# Designing a minibinder for a Clavispora lusitaniae helicase domain protein

A methionine sits amid leucines, aromatic rings and charged side chains at the binding site on this target, the SF4 helicase domain-containing protein of Clavispora lusitaniae.

Target sequence: MLLHLSPADGIIPCLLEVFAIIQADYTSGERIVYFNNTTSGALLRAMAESDRAWVEDEKVLKSFEYERVSDLFELAEKLRQGADLVIIERLDRIARESGPESYNRQNEAVAEIMNLLPDDAVFIDDWAYLEEYYSFDE

Starting 66-residue binder: MTLEEMLKKLKQGPSEEEAEKIYKELFDWIDDPPDESQESILLVGEIKKLIRKLRKQFRREEKRKQ

Predicted structure:
């Protein structure tokens, strides 16, 4: 499963959709990692607002991680650690914040990230680049 | 107030008013989180669970009085 969700109507609806996926398929304590380059504030608000039982389940929460990454190279490094589900918020922003050196290597870095993903991954952004070069479910 | 302090107060058997005040403080904490540790994620989940249980208790007590 590889999903591309649009946050055009806000990030919280996307997170609630991800939380539904976690409730359906990941309540056994599988490793889940959420990545962005800003803060956990939206994630925590979605957790507080959600009716999903997993959000209160210590077994599931112990295997749920938030990771802040500064650039595409740090993201790739963290992805090599492995996970069962990966959520990446605003890959376009992570790519842009990587600076001038990443422009020459951006396509290579994104390709490496796509190759490092587990079978189940979700991107939350409106980055047309991803739709041009990669195939998403739904 | 820290997430640990919120949890401690909720475990002490608060009144409905006290519990709802702590719930509001949780959202204030979330709007500008001072730390982003795994412990904070676990504590938010635990606080949410305890508030839900307390609300059920308050509802049950209110029905008994009617």
């Amino acid at each position: 499963m590889l999903l591309h969700l649009s946050p055009a109507d806000g990030i919280i609806p996307c997170l609630l959709e991800v939380f539904a996926i976690i409730q359906a398929d990941y309540t056994s304590g599988e490793r889940i990692v959420y990545f962005n380059n800003t803060t956990s504030g939206a994630l925590l608000r979605a957790m507080a607002e959600s009716d999903r039982a997993w959000v209160e389940d210590e077994k599931v929460l112990k295997s749920f991680e938030y990771e802040r990454v500064s650039d595409l190279f740090e993201l790739a490094e963290k992805l090599r650690q492995g996970a069962d589900l990966v959520i990446i918020e605003r890959l376009d922003r992570i790519a842009r914040e990587s600076g001038p050196e990443s422009y020459n290597r951006q396509n290579e870095a994104v390709a490496e990230i796509m190759n490092l993903l587990p079978d189940d991954a979700v991107f939350i952004d409106d980055w047309a680049y991803l739709e041009e070069y990669y195939s998403f479910d739904e | 107030m820290t997430l640990e302090e919120m949890l401690k107060k909720l475990k002490q058997g608060p009144s409905e008013e006290e519990a709802e005040k702590i719930y509001k403080e949780l959202f204030d904490w979330i709007d500008d989180p001072p730390d982003e540790s795994q412990e904070s994620i676990l504590l938010v989940g635990e606080i949410k669970k305890l508030i839900r249980k307390l609300r059920k208790q308050f509802r049950r007590e209110e029905k008994r009085k009617q």

Nothing here is measured in a lab: every structure is predicted, and every effect is judged from the modelled interface. Each candidate carries mutations to the incumbent, the best binder so far, and replaces it only by outperforming it.

## 1. What does I41V do?

It scores about level with the incumbent. I41, in the binder's third helix, rests against target M47, and valine is one carbon smaller. The candidate has no reliably modelled pose, so its contacts are unknown.

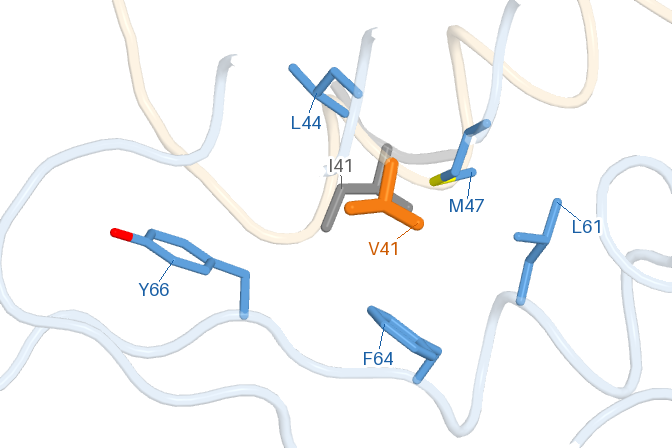
I41V near target M47, L61, F64 and Y66, with the old side chain gray, the new one orange and target residues blue. In every panel, a dashed line is a polar contact in that particular model; the discussion ignores those that don't recur across predictions.

## 2. How does Q38M fare?

It underperforms in silico. Q38, early in the third helix, hydrogen-bonds to the backbone of target L61 and F64. Methionine lacks the amide for this, a likely cause, though the new pose is uncertain.

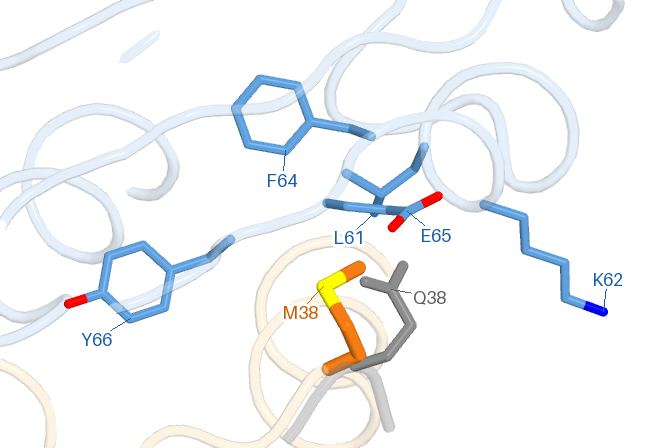
Q38M beside target L61, F64 and Y66.

## 3. What about Q38L?

This too is predicted to bind worse, again without a dependable pose. Both nonpolar substitutes fall short, suggesting that the target backbone here needs a polar partner.

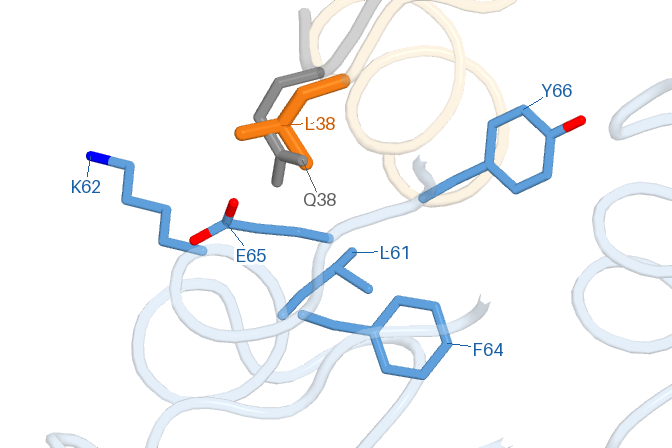
Q38L beside target L61, F64 and Y66.

## 4. What follows from I30E?

The candidate scores below the incumbent. I30, in the second helix, lies against target L44 and R45. Glutamate could in principle pair with the arginine but probably covers the leucine poorly; the pose is too uncertain to tell.

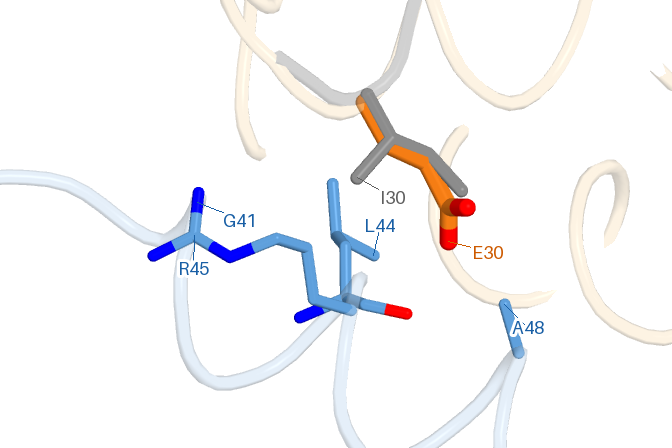
I30E, overlaid on the earlier design's pose, near target L44 and R45.

## 5. How do F27L and Q38M work together?

They are predicted to destabilize the complex, and no trustworthy pose emerges. F27L removes a second-helix ring that touches target A48 and E49. Since Q38M underperforms alone, F27L cannot be assigned the blame.

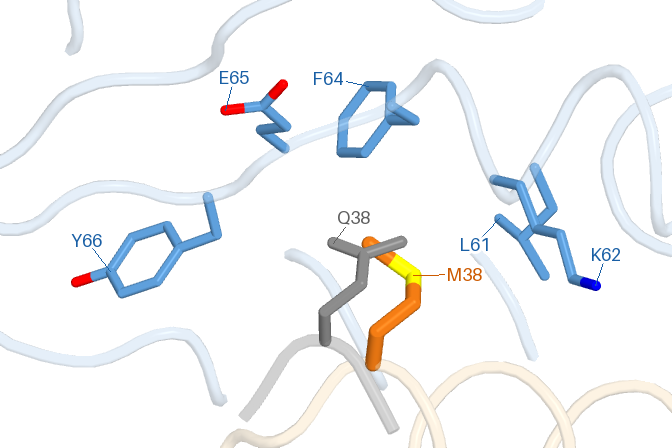
Q38M in the double mutant, near target L61, F64 and Y66.

## 6. What happens with E36I?

It outperforms in silico and becomes the incumbent. In the binder's loop, E36 touches target T39, S40 and Y66, hydrogen-bonding to that serine and forming a salt bridge with R68. Isoleucine gives up the polar bonds and nestles against target L44 and Y66, so nonpolar burial appears to be worth more here. Binder Q38 also shifts a backbone hydrogen bond from target L61 to Y66.

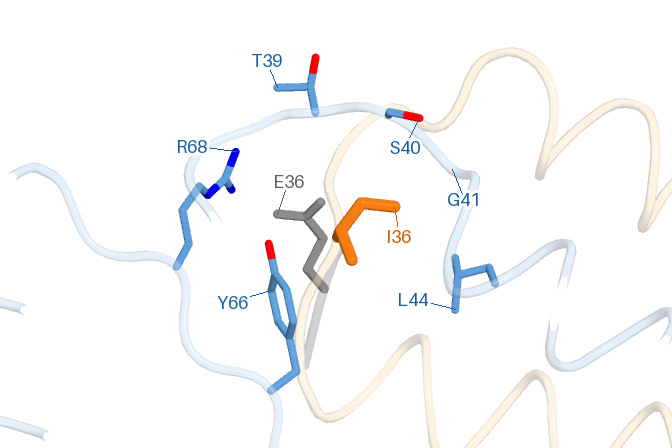
E36I among target S40, L44, Y66 and R68.

## 7. What is the effect of K8E?

The prediction is essentially unchanged. Neither lysine nor glutamate at this first-helix position keeps contact with the target, which probably explains the indifference to charge.

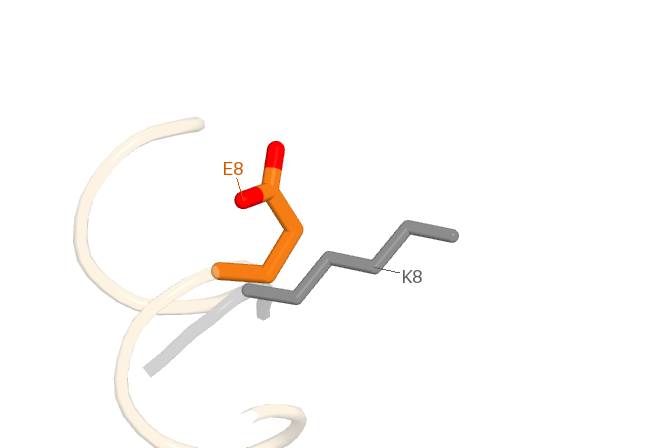
K8E, with no target residue close enough to draw.

## 8. How does G45P compare?

It is predicted to bind worse. G45, within the third helix, just grazes target M47, V55 and L61. Proline presses on L61, but binder F27, I41 and V44 lose contacts with target A48, Y66 and L44, respectively. Proline lacks a backbone hydrogen-bond donor and may distort the helix.

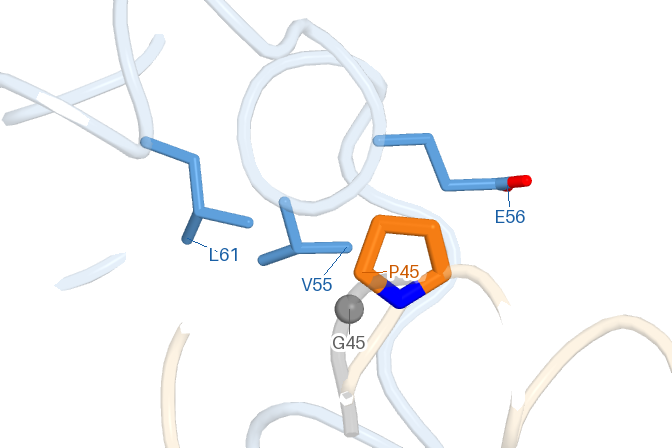
G45P facing target V55, E56 and L61.

## 9. What does I41V do alongside I36?

It is predicted to stabilize the complex and is carried forward. I41 now touches target M47, L61, F64 and Y66, whereas valine keeps M47 and F64. Lost contacts do not explain a gain, but the smaller residue may fit more easily once I36 is present. The same mutation was neutral in the starting design, so context matters.

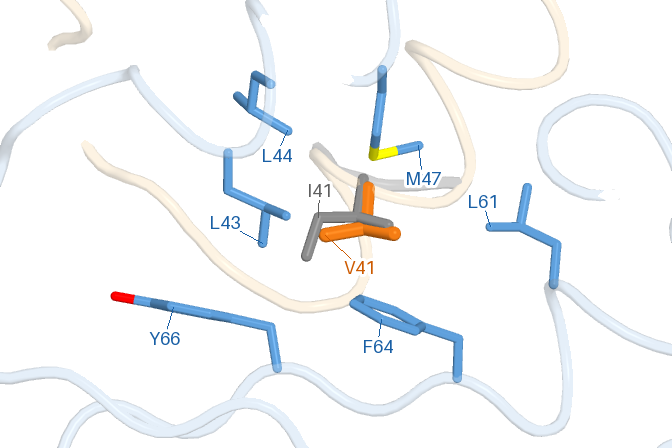
I41V among target M47, L61, F64 and Y66.

## 10. What comes of L42E with R52K?

The pair scores below the incumbent. In the third helix, L42 lies against target L61 and K62, while glutamate hardly reaches L61. K52 keeps the arginine's salt bridge to target E56 but not its packing, and binder K49 loses E56 too. Either mutation could be responsible.

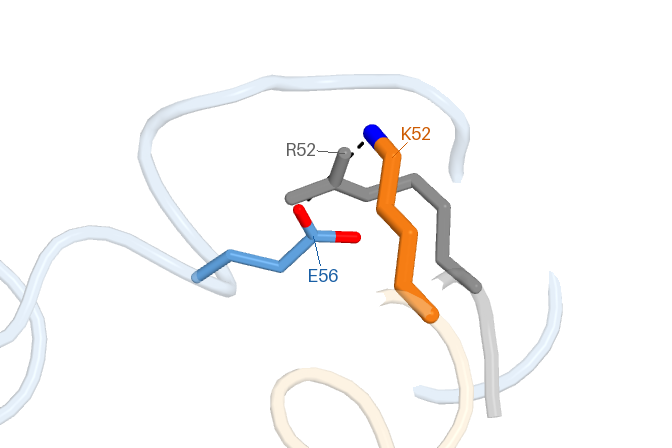
R52K opposite target E56.

## 11. And D35W with K48N?

This candidate underperforms by a wide margin in silico. Binder K48, in the third helix, spans target M47, A48, V55 and E56 and hydrogen-bonds to the backbone of A48 and S50; the shorter asparagine retains only packing on A48. Loop residue D35 skims target R68, and tryptophan finds no lasting partner. Losing the lysine's reach is the likelier cause, though neither mutation is tested alone.

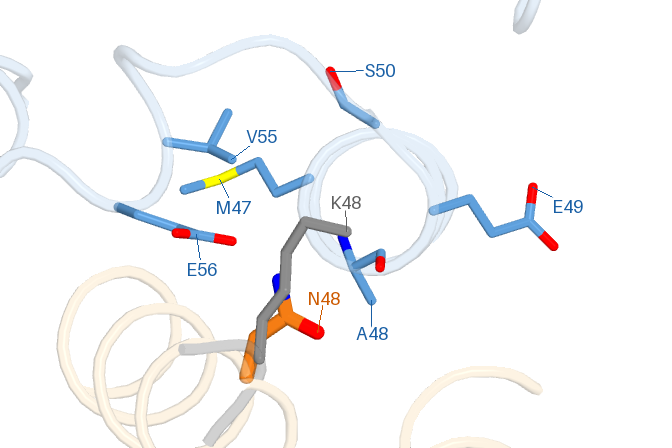
K48N near target A48, S50, V55 and E56.

## 12. Where do E46M and K65N lead?

Together they are predicted to bind better and form the new incumbent. Neither original third-helix residue holds a target contact, nor does N65. M46 settles against target E58, although binder V44 and K48 lose touch with target M47. Removing a negative charge near an acidic patch plausibly helps, but the credit belongs to the pair.

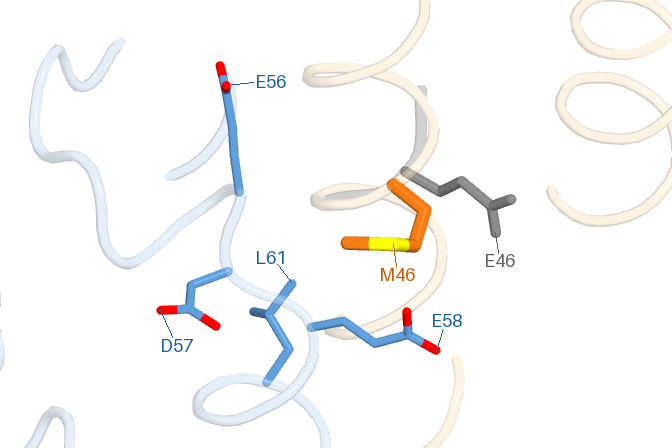
E46M near target E56, D57 and E58.

## 13. What results from L26W?

It scores far below the incumbent. L26, in the second helix, has no persistent target contact, and the mutant cannot be placed with confidence. The bulky ring might disturb the binder's own packing.

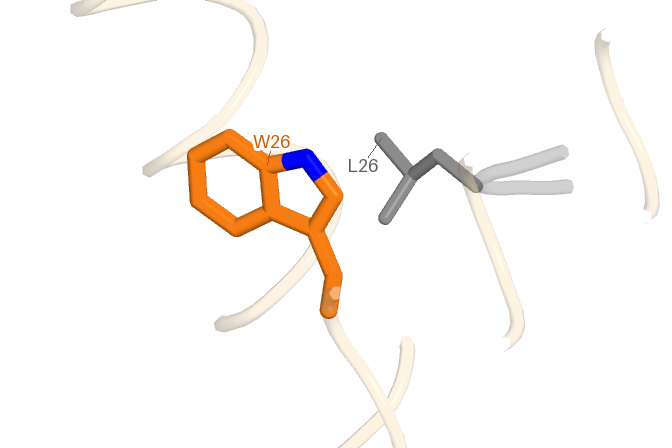
L26W, overlaid on the earlier design's pose, with no target residue close enough to draw.

## 14. How does S40W perform?

It is predicted to bind much worse. Serine and tryptophan at this third-helix position both merely brush target L44. Binder I36 and V44 even gain contacts, so the contacts leave the drop unexplained.

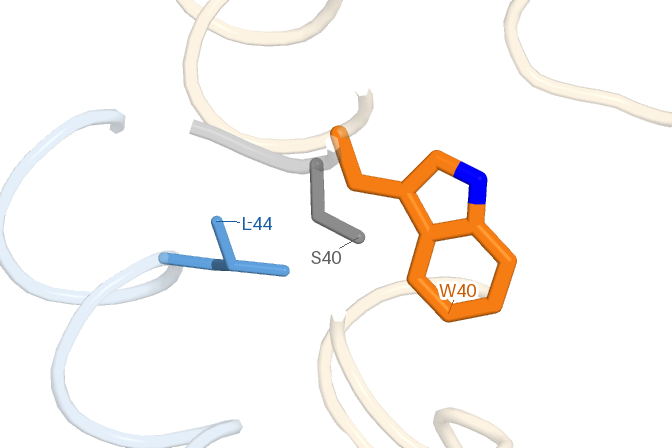
Binder mutation S40W beside target L44.

## 15. What about E25A?

It underperforms in silico. Neither side chain at this second-helix position engages the target, so any cause is presumably indirect.

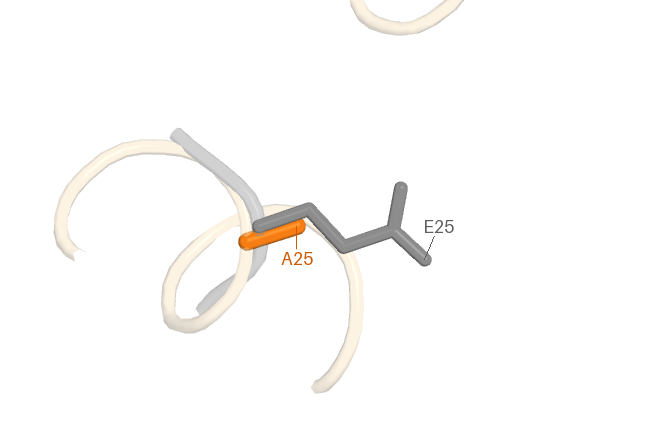
E25A, with no target residue close enough to draw.

## 16. What does F27G change?

It ties roughly with the incumbent and is not kept. The ring's contacts with target R45 and A48 vanish, while binder V44 and K48 pick up contacts with target M47. The ring is either dispensable or compensated for.

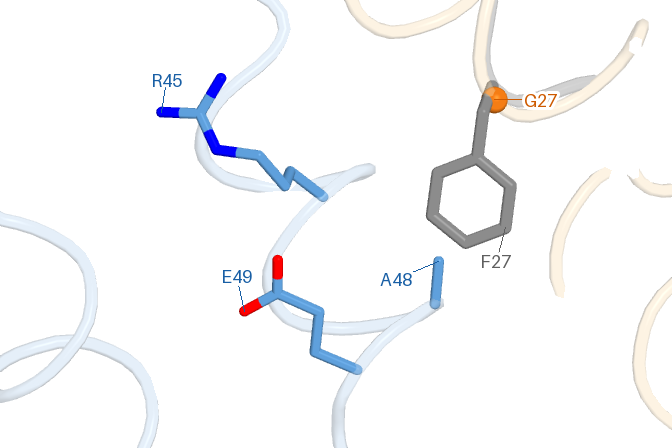
F27G near target R45, A48 and E49.

## 17. What is the result of K49E?

It is predicted to destabilize the complex severely. Both residues at this third-helix position touch target E56, but glutamate brings like charges together. Binder M46 also loses target E58, and R52 its packing on E56, consistent with repulsion from the acidic patch.

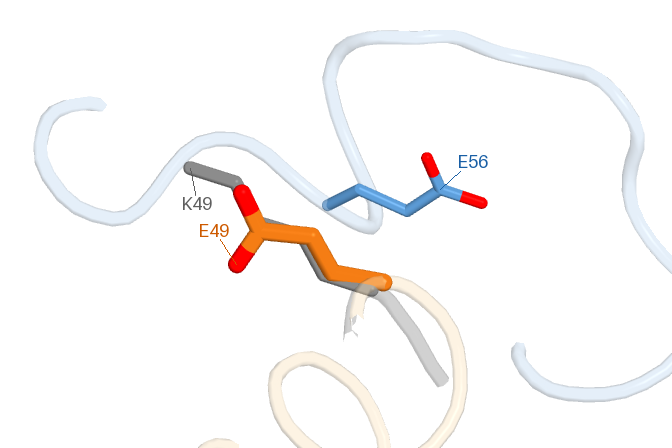
K49E facing target E56.

## 18. How do L26W and K53L combine?

They score below the incumbent. Unlike leucine, W26 reaches target A48, while third-helix position 53 stays out of contact. Binder F27 and K48 lose packing on target R45 and A48, respectively, and binder D31 loses its salt bridge to R45. The drop is milder than with L26W alone, but the ring again seems disruptive.

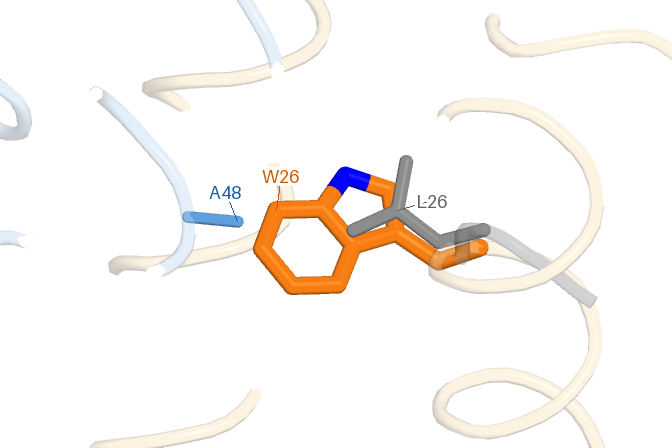
L26W in the double mutant, beside target A48.

## 19. How does K49I turn out?

It is predicted to bind far worse. Isoleucine still touches target E56, and binder I36 and V41 gain contacts. With neutral and negative replacements both falling sharply, the lysine's positive charge is probably what counts.

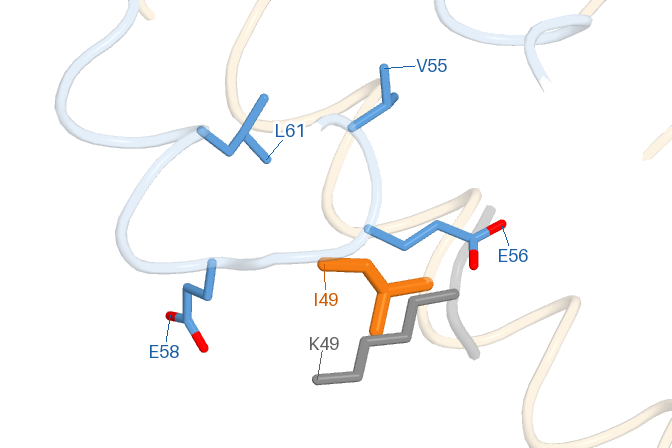
K49I near target V55, E56 and E58.

## What does this target want from a binder?

The best design overall is candidate 12, carrying E36I, I41V, E46M and K65N. It scores far above the start, with a confidently predicted interface.

Final binder: MTLEEMLKKLKQGPSEEEAEKIYKELFDWIDDPPDISQESVLLVGMIKKLIRKLRKQFRREEKRNQ

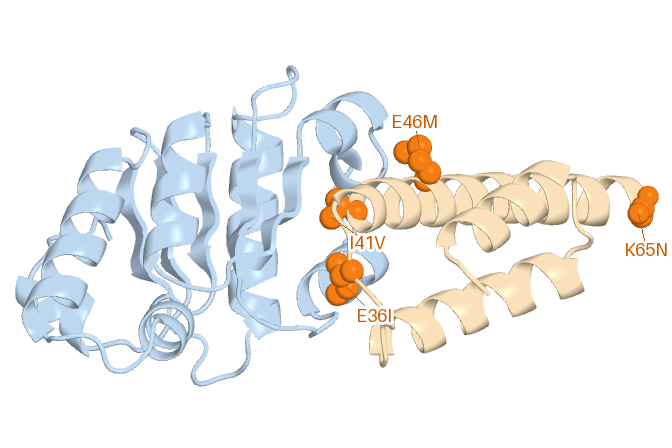
The final complex, with the target pale blue, the binder pale orange and side chains that differ from the start as orange spheres.

The predictions favor nonpolar cover for the target's hydrophobic patch. Binder W29, I30, I36 and V44 gather around target L44, with I36 also meeting Y66. A compact V41 rests on target M47 and F64, and L42 on L61.

They also favor long, positive side chains around target E56: binder K48, which also bonds to the backbone of target A48 and S50, along with K49 and R52. Nearby, binder M46, introduced together with N65, lies against target E58, and farther off binder D31 pairs with target R45. Glutamine is preferred at binder position 38, although in the final model it packs against target E65 without its earlier backbone bonds.

The models argue against removing the positive charge at binder position 49, nonpolar residues at 38, glutamate at 30, proline at 45, alanine at 25 and tryptophan at 26 or 40.